# Designing a nanobody against a bacterial surface antigen domain

The target is a bacterial surface antigen domain-containing protein, possibly just one domain of it: MMNDYDRKQQENAVFFALNNLKTGQLTRWYNGNTGARGTVKVSMSYPQGSGYCRVLMSQIYYNNKKRDFSETACINSIDNTWRFVR

The starting nanobody, numbered sequentially rather than by an antibody scheme: QVQLQESGGGLVQAGGSLRLSCAASERTSSFYAVGWFRQAPGREREFLAQINWDLGSTYYAESVKDRTTISRDNAKNTVYLEMNNLNADDTGIYFCAALSKSRRYARGQWKYWGQGTQVTVSS

The two are predicted to dock like this:
Amino acid sequence: MMNDYDRKQQENAVFFALNNLKTGQLTRWYNGNTGARGTVKVSMSYPQGSGYCRVLMSQIYYNNKKRDFSETACINSIDNTWRFVR
Amino acid sequence: QVQLQESGGGLVQAGGSLRLSCAASERTSSFYAVGWFRQAPGREREFLAQINWDLGSTYYAESVKDRTTISRDNAKNTVYLEMNNLNADDTGIYFCAALSKSRRYARGQWKYWGQGTQVTVSS
């Protein structure tokens, strides 16, 4: 399991991507103390209800392990809050 | 209510530098992040830089990353944008904005915006 610092690095990269990146763009983070690193890419954006959703693809490397996973987050015009689906 | 006020704009010579300030009416530690944007006439608002409060992580638009620095002064509730080697394409209105803290899974989009400060780059 990643330490709290690196988990926060990944969380910050996710929200940076959701708020600022265009579809197809990515952001990276790296911790020189642990060697952990991650990449978050916005792979898709599509309309949903009063707002839209974005699909993120993440790759995380730590402790000689690689994890790949996707997440979907949606935002609406009412509360301007990202909500992750499942 | 949260208010953001930009200052430090004005006329700058090409090749010069700017340093903008964003003062907040509340402690900036109550935000998740503060960012800087700009808008040139006839163009869409463009993201420049962001600083997160928890780890102090900084993020920059690719087009300006080599000559731009975002920083903060917690004692003054102020976030700064420095940009070097200015050219005419840097002319525009510069805005600071804030993302509020949100509970689990949710950060919200840029909720609070300043009124902007004009930067004009002359040759």

All structures and effects on binding described here are computed, not measured in an experiment.

## The CDR loops

The first candidate combines D54→E in the binder's CDR2 with Y105→G in CDR3, and predicted affinity decreases. One change lengthens an acidic side chain and the other removes an aromatic ring. Neither this candidate nor the starting design has a reliable modelled position on the target, so contacts cannot explain the result. The starting design remains the current lead.

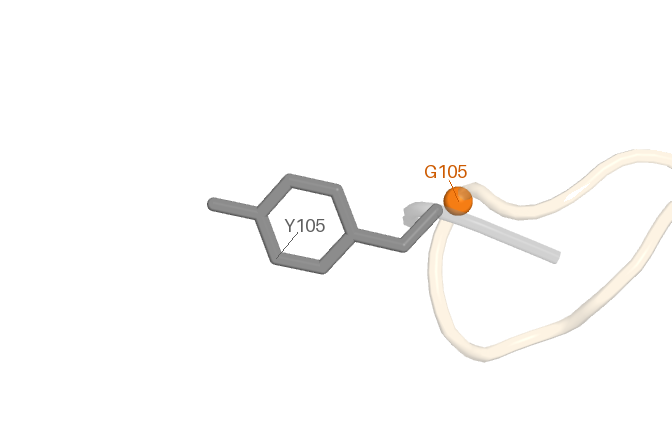
Y105→G, with the old binder laid onto the new pose and no target residue near enough to draw; close-ups show the old side chain in gray, the new one in orange and target residues in blue. These views use one predicted model apiece and draw its polar contacts as dashes; the text counts only contacts that most of the models share.

Pairing L55→F in CDR2 with L99→M in CDR3 is expected to hurt. Both positions stay hydrophobic, one becoming aromatic and the other more flexible. The binding geometry is still uncertain, and the pair is dropped.

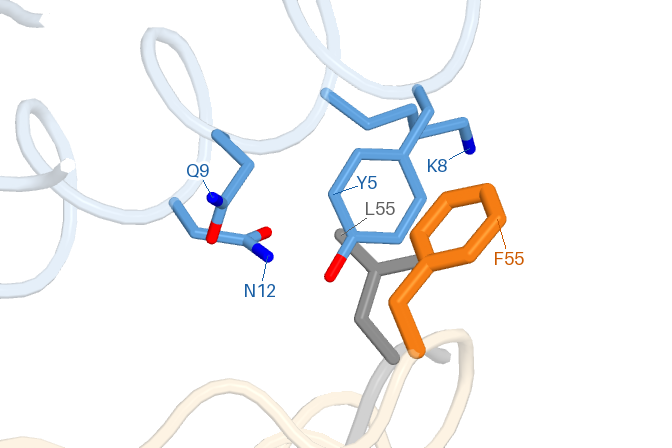
L55→F, with target Y5, K8, Q9 and N12.

Next come Y32→L in CDR1 and L55→M, S57→M and Y59→H in CDR2. Predicted affinity decreases. The candidate gives up two tyrosines and a serine hydroxyl, but without a dependable model of the complex, no one change can be blamed.

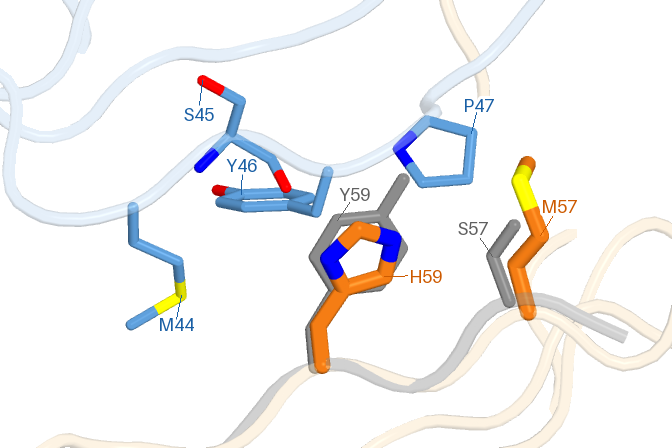
Y59→H and S57→M, with the old binder laid onto the new pose beside target M44, S45, Y46 and P47.

With Y32→I and Y105→L, predicted affinity also decreases. Swapping these CDR1 and CDR3 tyrosines for aliphatic residues leaves the binder's placement unresolved, so the starting sequence stays.

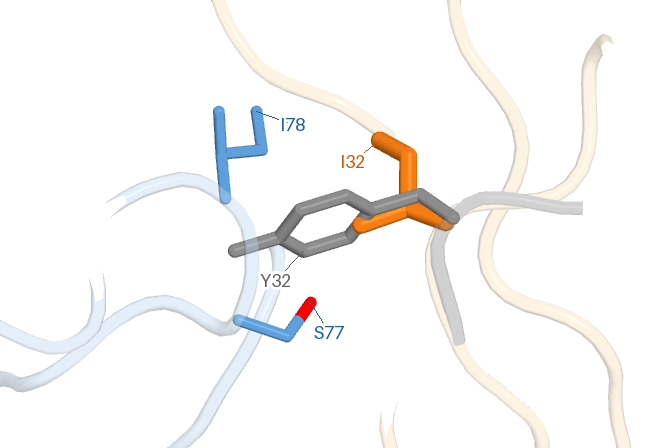
Y32→I, with the old binder laid onto the new pose near target S77 and I78.

A candidate carrying L55→I and S57→Y in CDR2, plus Y105→F and W110→Y in CDR3, is expected to hurt binding. Three changes are fairly conservative, while S57→Y adds considerable bulk. Again there are no trustworthy contacts to interpret, and none of the four is kept.

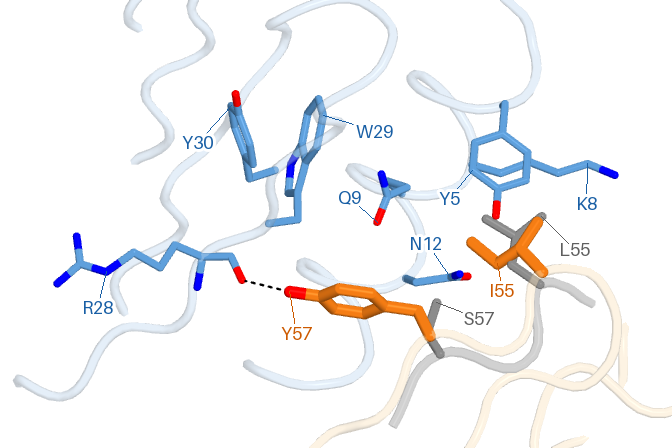
L55→I and S57→Y, with target Y5, K8, Q9, N12, R28, W29 and Y30.

The following candidate has T28→I in CDR1, N52→F and D54→N in CDR2, and R107→V in CDR3. Predicted affinity increases, and it becomes the current lead. For the first time, the model settles on a binding mode.

Binder F52 lies against N12 and F16 in a helical stretch of the target, and binder N54 hydrogen-bonds to that same N12. Binder V107 rests on target F15 and forms a backbone-to-backbone hydrogen bond with W82, in a target loop. I28 makes no consistent contact. Hydrophobic side chains plausibly suit the target's exposed phenylalanines better than asparagine and arginine do, though this comparison cannot divide the credit among the four changes.

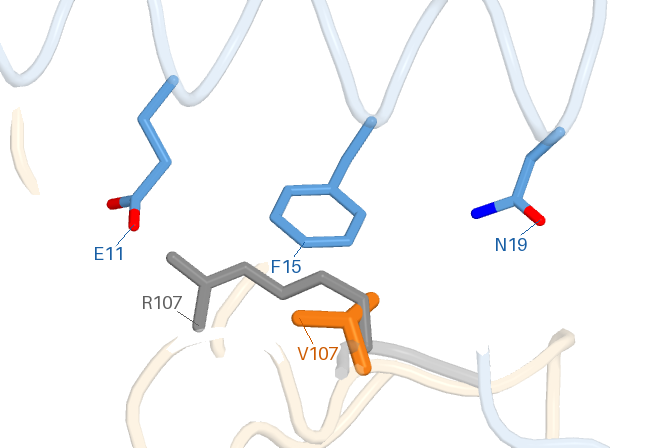
R107→V, with target E11, F15 and N19.

## Along the target helix

Reverting one position with F52→N decreases predicted affinity. The phenylalanine's packing against target N12 and F16 gives way to a complex that can no longer be placed reliably. Because this change is made alone, it shows that F52 matters to the modelled interface, probably by covering F16 in a way a small polar amide cannot. F52 stays.

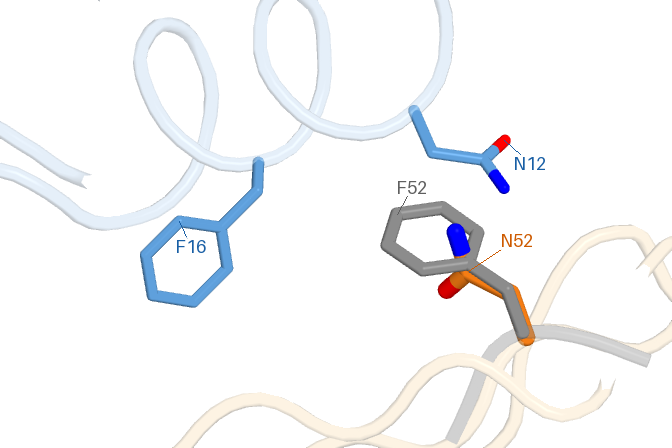
F52→N, with target N12 and F16.

Y32→S in CDR1 is expected to hurt. In the current lead, Y32 both hydrogen-bonds to target N12 and sits against F15. Serine has a hydroxyl too, but appears too short for either job and makes no lasting contact.

CDR3 contacts shift as well. Binder S102 picks up target F15, and V107 packs against W82 and F84. Meanwhile, binder K101 loses its salt bridge to target E11, Y105 leaves F84, and Q109 leaves I75. The tyrosine is retained.

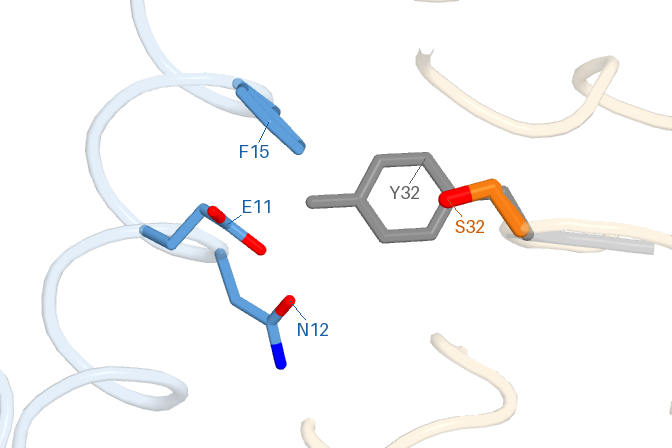
Y32→S, with target E11, N12 and F15.

Predicted affinity increases with L55→I in CDR2, which joins the current lead. Both isomers nestle against target Y5, K8 and Q9, where an aromatic ring and the carbon portions of long polar side chains offer a surface for an aliphatic residue.

The contact differences lie elsewhere: binder Y32 now packs against target N12, S57 gains a hydrogen bond to it, and Y105 comes off target F84. Isoleucine's branch near the backbone may seat CDR2 more favorably. The same change appeared in an earlier rejected set, so a set's outcome need not apply to each member.

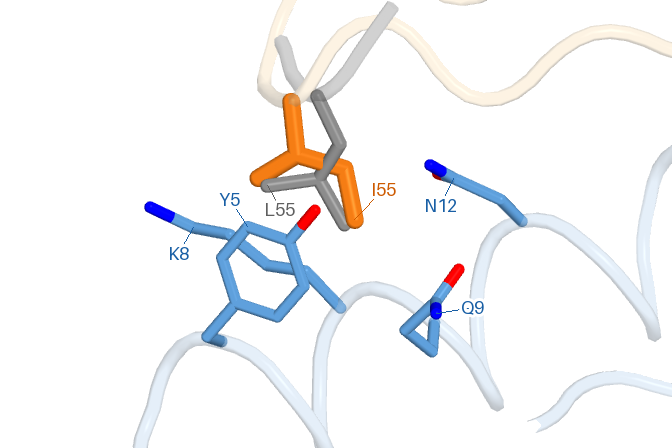
L55→I, with target Y5, K8, Q9 and N12.

## CDR3 and its surroundings

Combining W53→L in CDR2 with S100→G, Y105→G and Q109→T in CDR3 produces a large increase in predicted affinity. All four are carried forward.

Their own contacts explain little. Positions 53 and 100 have no persistent target contact before or after, and Y105 only grazed target E11, F15 and W82, which G105 does not engage. T109 does what Q109 did, packing against target I75 and pairing its backbone with that of N80.

The gains come at unchanged binder residues: the G108 backbone hydrogen-bonds to target N19, and W110 to N20. Smaller side chains and added glycine flexibility may let CDR3 settle against the helix, but no single change is isolated.

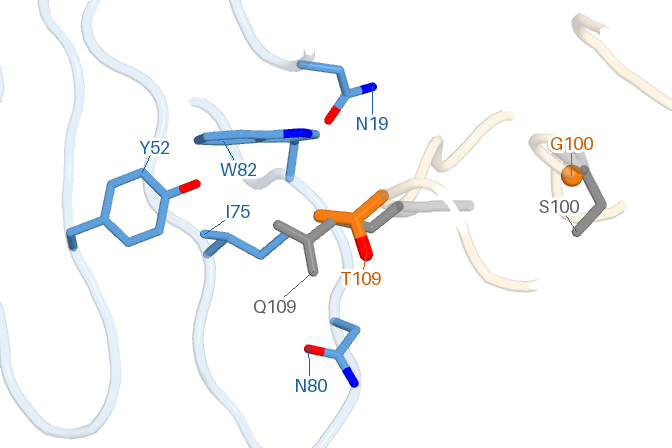
Q109→T and S100→G, with target N19, Y52, I75, N80 and W82.

K101→P in CDR3 leaves predicted affinity essentially unchanged. The lysine's salt bridge to target E11 disappears, and proline supplies no contact in its place. That ion pair may be worth little, as is common near solvent, or proline's rigidity may offset its loss. The current lead keeps K101.

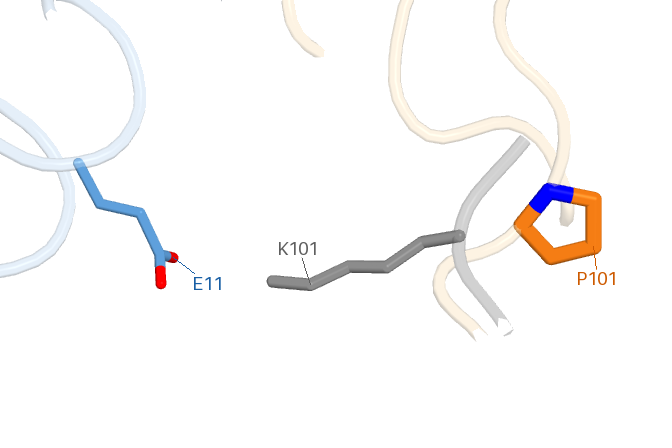
K101→P, with target E11.

Another candidate introduces N54→Q and Y59→L in CDR2 along with V107→H and G108→V in CDR3. Predicted affinity decreases sharply, and the model no longer finds a dependable binding mode.

Every one of these positions touches the target in the current lead. N54 hydrogen-bonds to target N12. Y59 lies over A13, F16 and T27 and hydrogen-bonds to the A13 backbone. V107 contacts F15 and the W82 backbone, while G108 bonds to N19 through its own backbone. Losing the tyrosine ring, putting a polar histidine by F15 or crowding the glycine site could each contribute. The set is discarded without identifying a culprit.

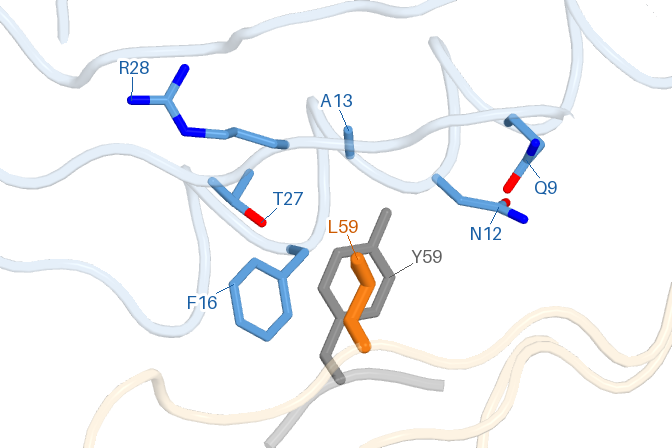
Y59→L, with target Q9, N12, A13, F16, T27 and R28.

## Around target N12 and F15

Y32→I, this time alone, is expected to hurt substantially. Isoleucine still reaches target F15, but loses the tyrosine's hydrogen bond and packing with N12. Binder Q50, F52 and V107 gain packing against target F16, F15 and W82, respectively. However, T109 loses both I75 and its backbone bond to N80, and the K101 salt bridge to E11 breaks. Hydrophobic contact with F15 seems insufficient here, and Y32 stays.

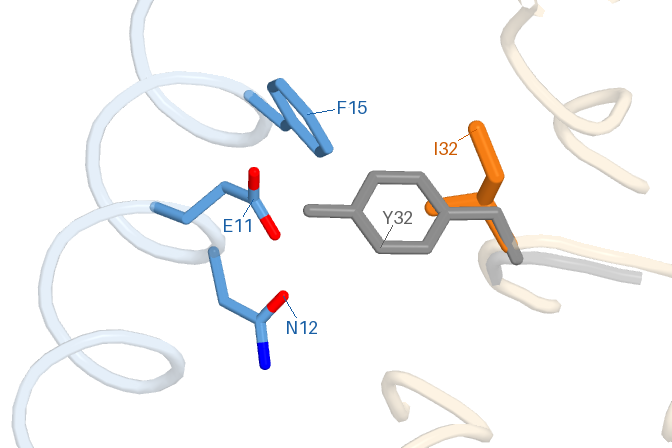
Y32→I, with target E11, N12 and F15.

Predicted affinity decreases with Y32→R as well, though less steeply. Arginine is long and can donate hydrogen bonds, yet it keeps only the F15 packing and does not engage target N12.

Binder Q50 trades its hydrogen bond to target N20 for packing on F16, F52 gains F15, and S57 bonds to Q9. The links from binder K101 to E11 and from T109 to I75 are lost. Length and polarity apparently cannot replace a hydroxyl held in place by a rigid ring, and the change is dropped.

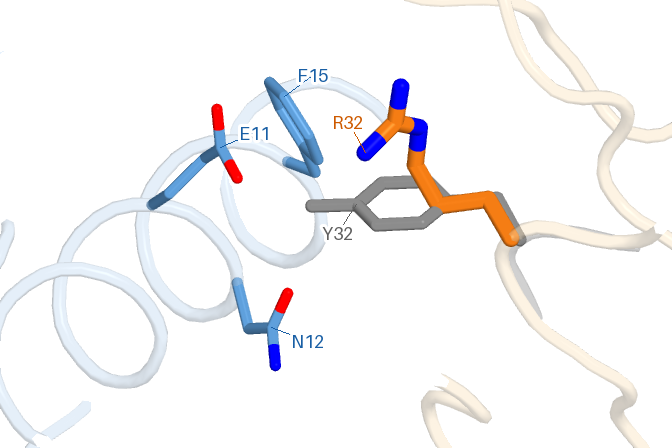
Y32→R, with target E11, N12 and F15.

Together, F31→L in CDR1 and S57→N in CDR2 are expected to help, and they enter the current lead. Position 31 has no regular contact with the target in either form, and N57 hydrogen-bonds to target N12 just as S57 did. The longer amide might make that bond with better geometry, or L31 might influence the shape of CDR1. The contacts do not settle which change is responsible.

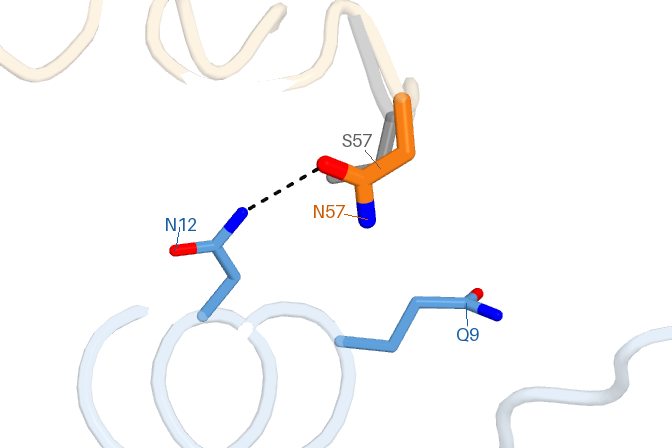
S57→N, with target Q9 and N12.

For F52→T and N54→Q in CDR2, combined with T109→K and W110→N in CDR3, predicted affinity decreases by a large margin. Binder T52 keeps packing against target N12 and adds a hydrogen bond to it, but no longer covers F16. Q54 merely brushes N12, and N110 loses the tryptophan's bond to target N20.

Binder K109 preserves the I75 and N80 contacts and adds a hydrogen bond to the target's Y52. Binder Y59 bonds to the A13 backbone but slips off T27. The new polar contacts seem unable to repay the losses. Uncovering F16 is a plausible contributor, consistent with F52→N, although these four changes cannot be separated. None is kept.

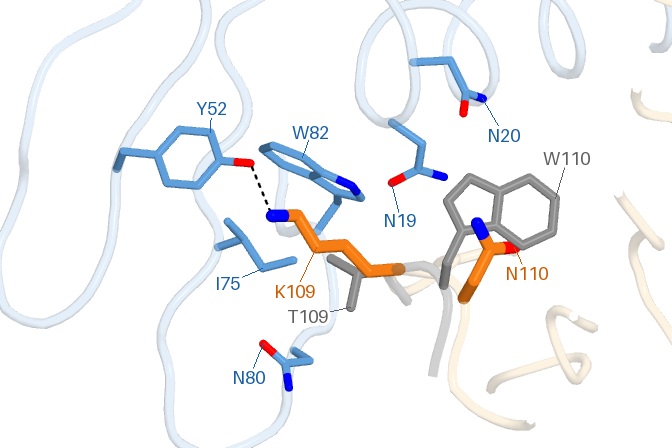
T109→K and W110→N, with target N19, N20, Y52, I75, N80 and W82.

Y32→L on its own is expected to hurt. Leucine maintains contact with target F15 but cannot hydrogen-bond to N12 through its side chain. Binder F52 gains F15, and Y59 bonds to the A13 backbone. T109 loses its I75 packing and backbone pairing with N80, instead making a different hydrogen bond to the N80 backbone.

The current lead keeps its tyrosine. Serine, isoleucine, arginine and leucine all lose the bond to target N12 and the packing of binder position 109 against I75, suggesting that Y32 also helps keep CDR3 in position.

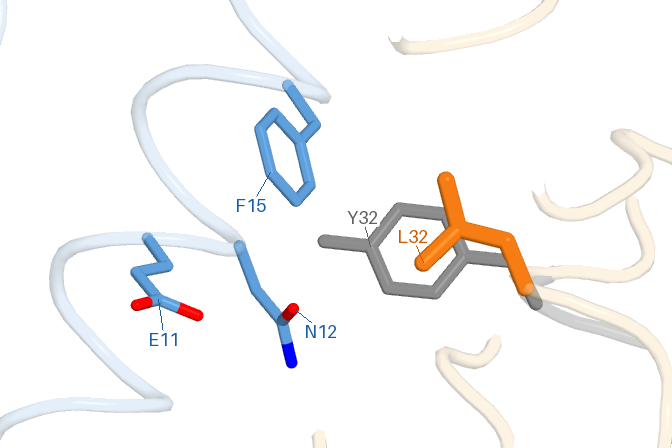
Y32→L, with target E11, N12 and F15.

## What the target wants at the interface

The best design overall is the lead established by F31→L and S57→N: QVQLQESGGGLVQAGGSLRLSCAASERISSLYAVGWFRQAPGREREFLAQIFLNIGNTYYAESVKDRTTISRDNAKNTVYLEMNNLNADDTGIYFCAALGKSRRGAVGTWKYWGQGTQVTVSS

It carries T28→I, F31→L, N52→F, W53→L, D54→N, L55→I, S57→N, S100→G, Y105→G, R107→V and Q109→T. Its predicted affinity is far higher than that of the starting design, and its interface is modelled with confidence.

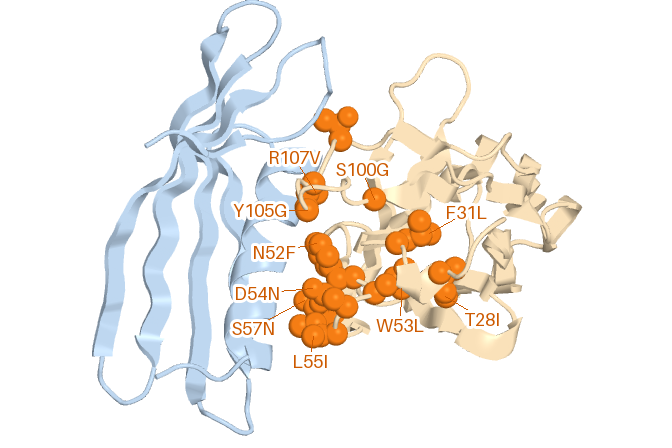
The final complex, with the target in pale blue, the binder in pale orange and side chains that differ from the start as orange spheres.

The predictions favor hydrophobic cover for the target's helical F15 and F16, with well-placed polar groups alongside. Binder Y32 and V107 cover F15, while F52, Y59 and framework F47 cover F16. Y59 also spans target A13 and T27. Target N12 takes hydrogen bonds from binder Y32, N54 and N57, and target N20 from Q50 and W110.

Single changes give the clearest support to tyrosine at binder position 32, phenylalanine at 52, and isoleucine over leucine at 55, against target Y5, K8 and Q9. The salt bridge from binder K101 to target E11 appears dispensable.

In CDR3, the favored design uses compact residues and backbone hydrogen bonds. Binder A106 touches target T81, V107 pairs with W82, G108 bonds to N19, and T109 pairs with N80 while packing against I75. Glycines at 100 and 105 accompany this arrangement, though their individual value is unresolved.

The predictions argue against replacing Y32 with a small, aliphatic or basic residue, or F52 with a small polar one. With less certainty, since these were changed only in groups, they also discourage lengthening N54, adding bulk at 107 and 108, and removing the aromatic rings at 59 and 110.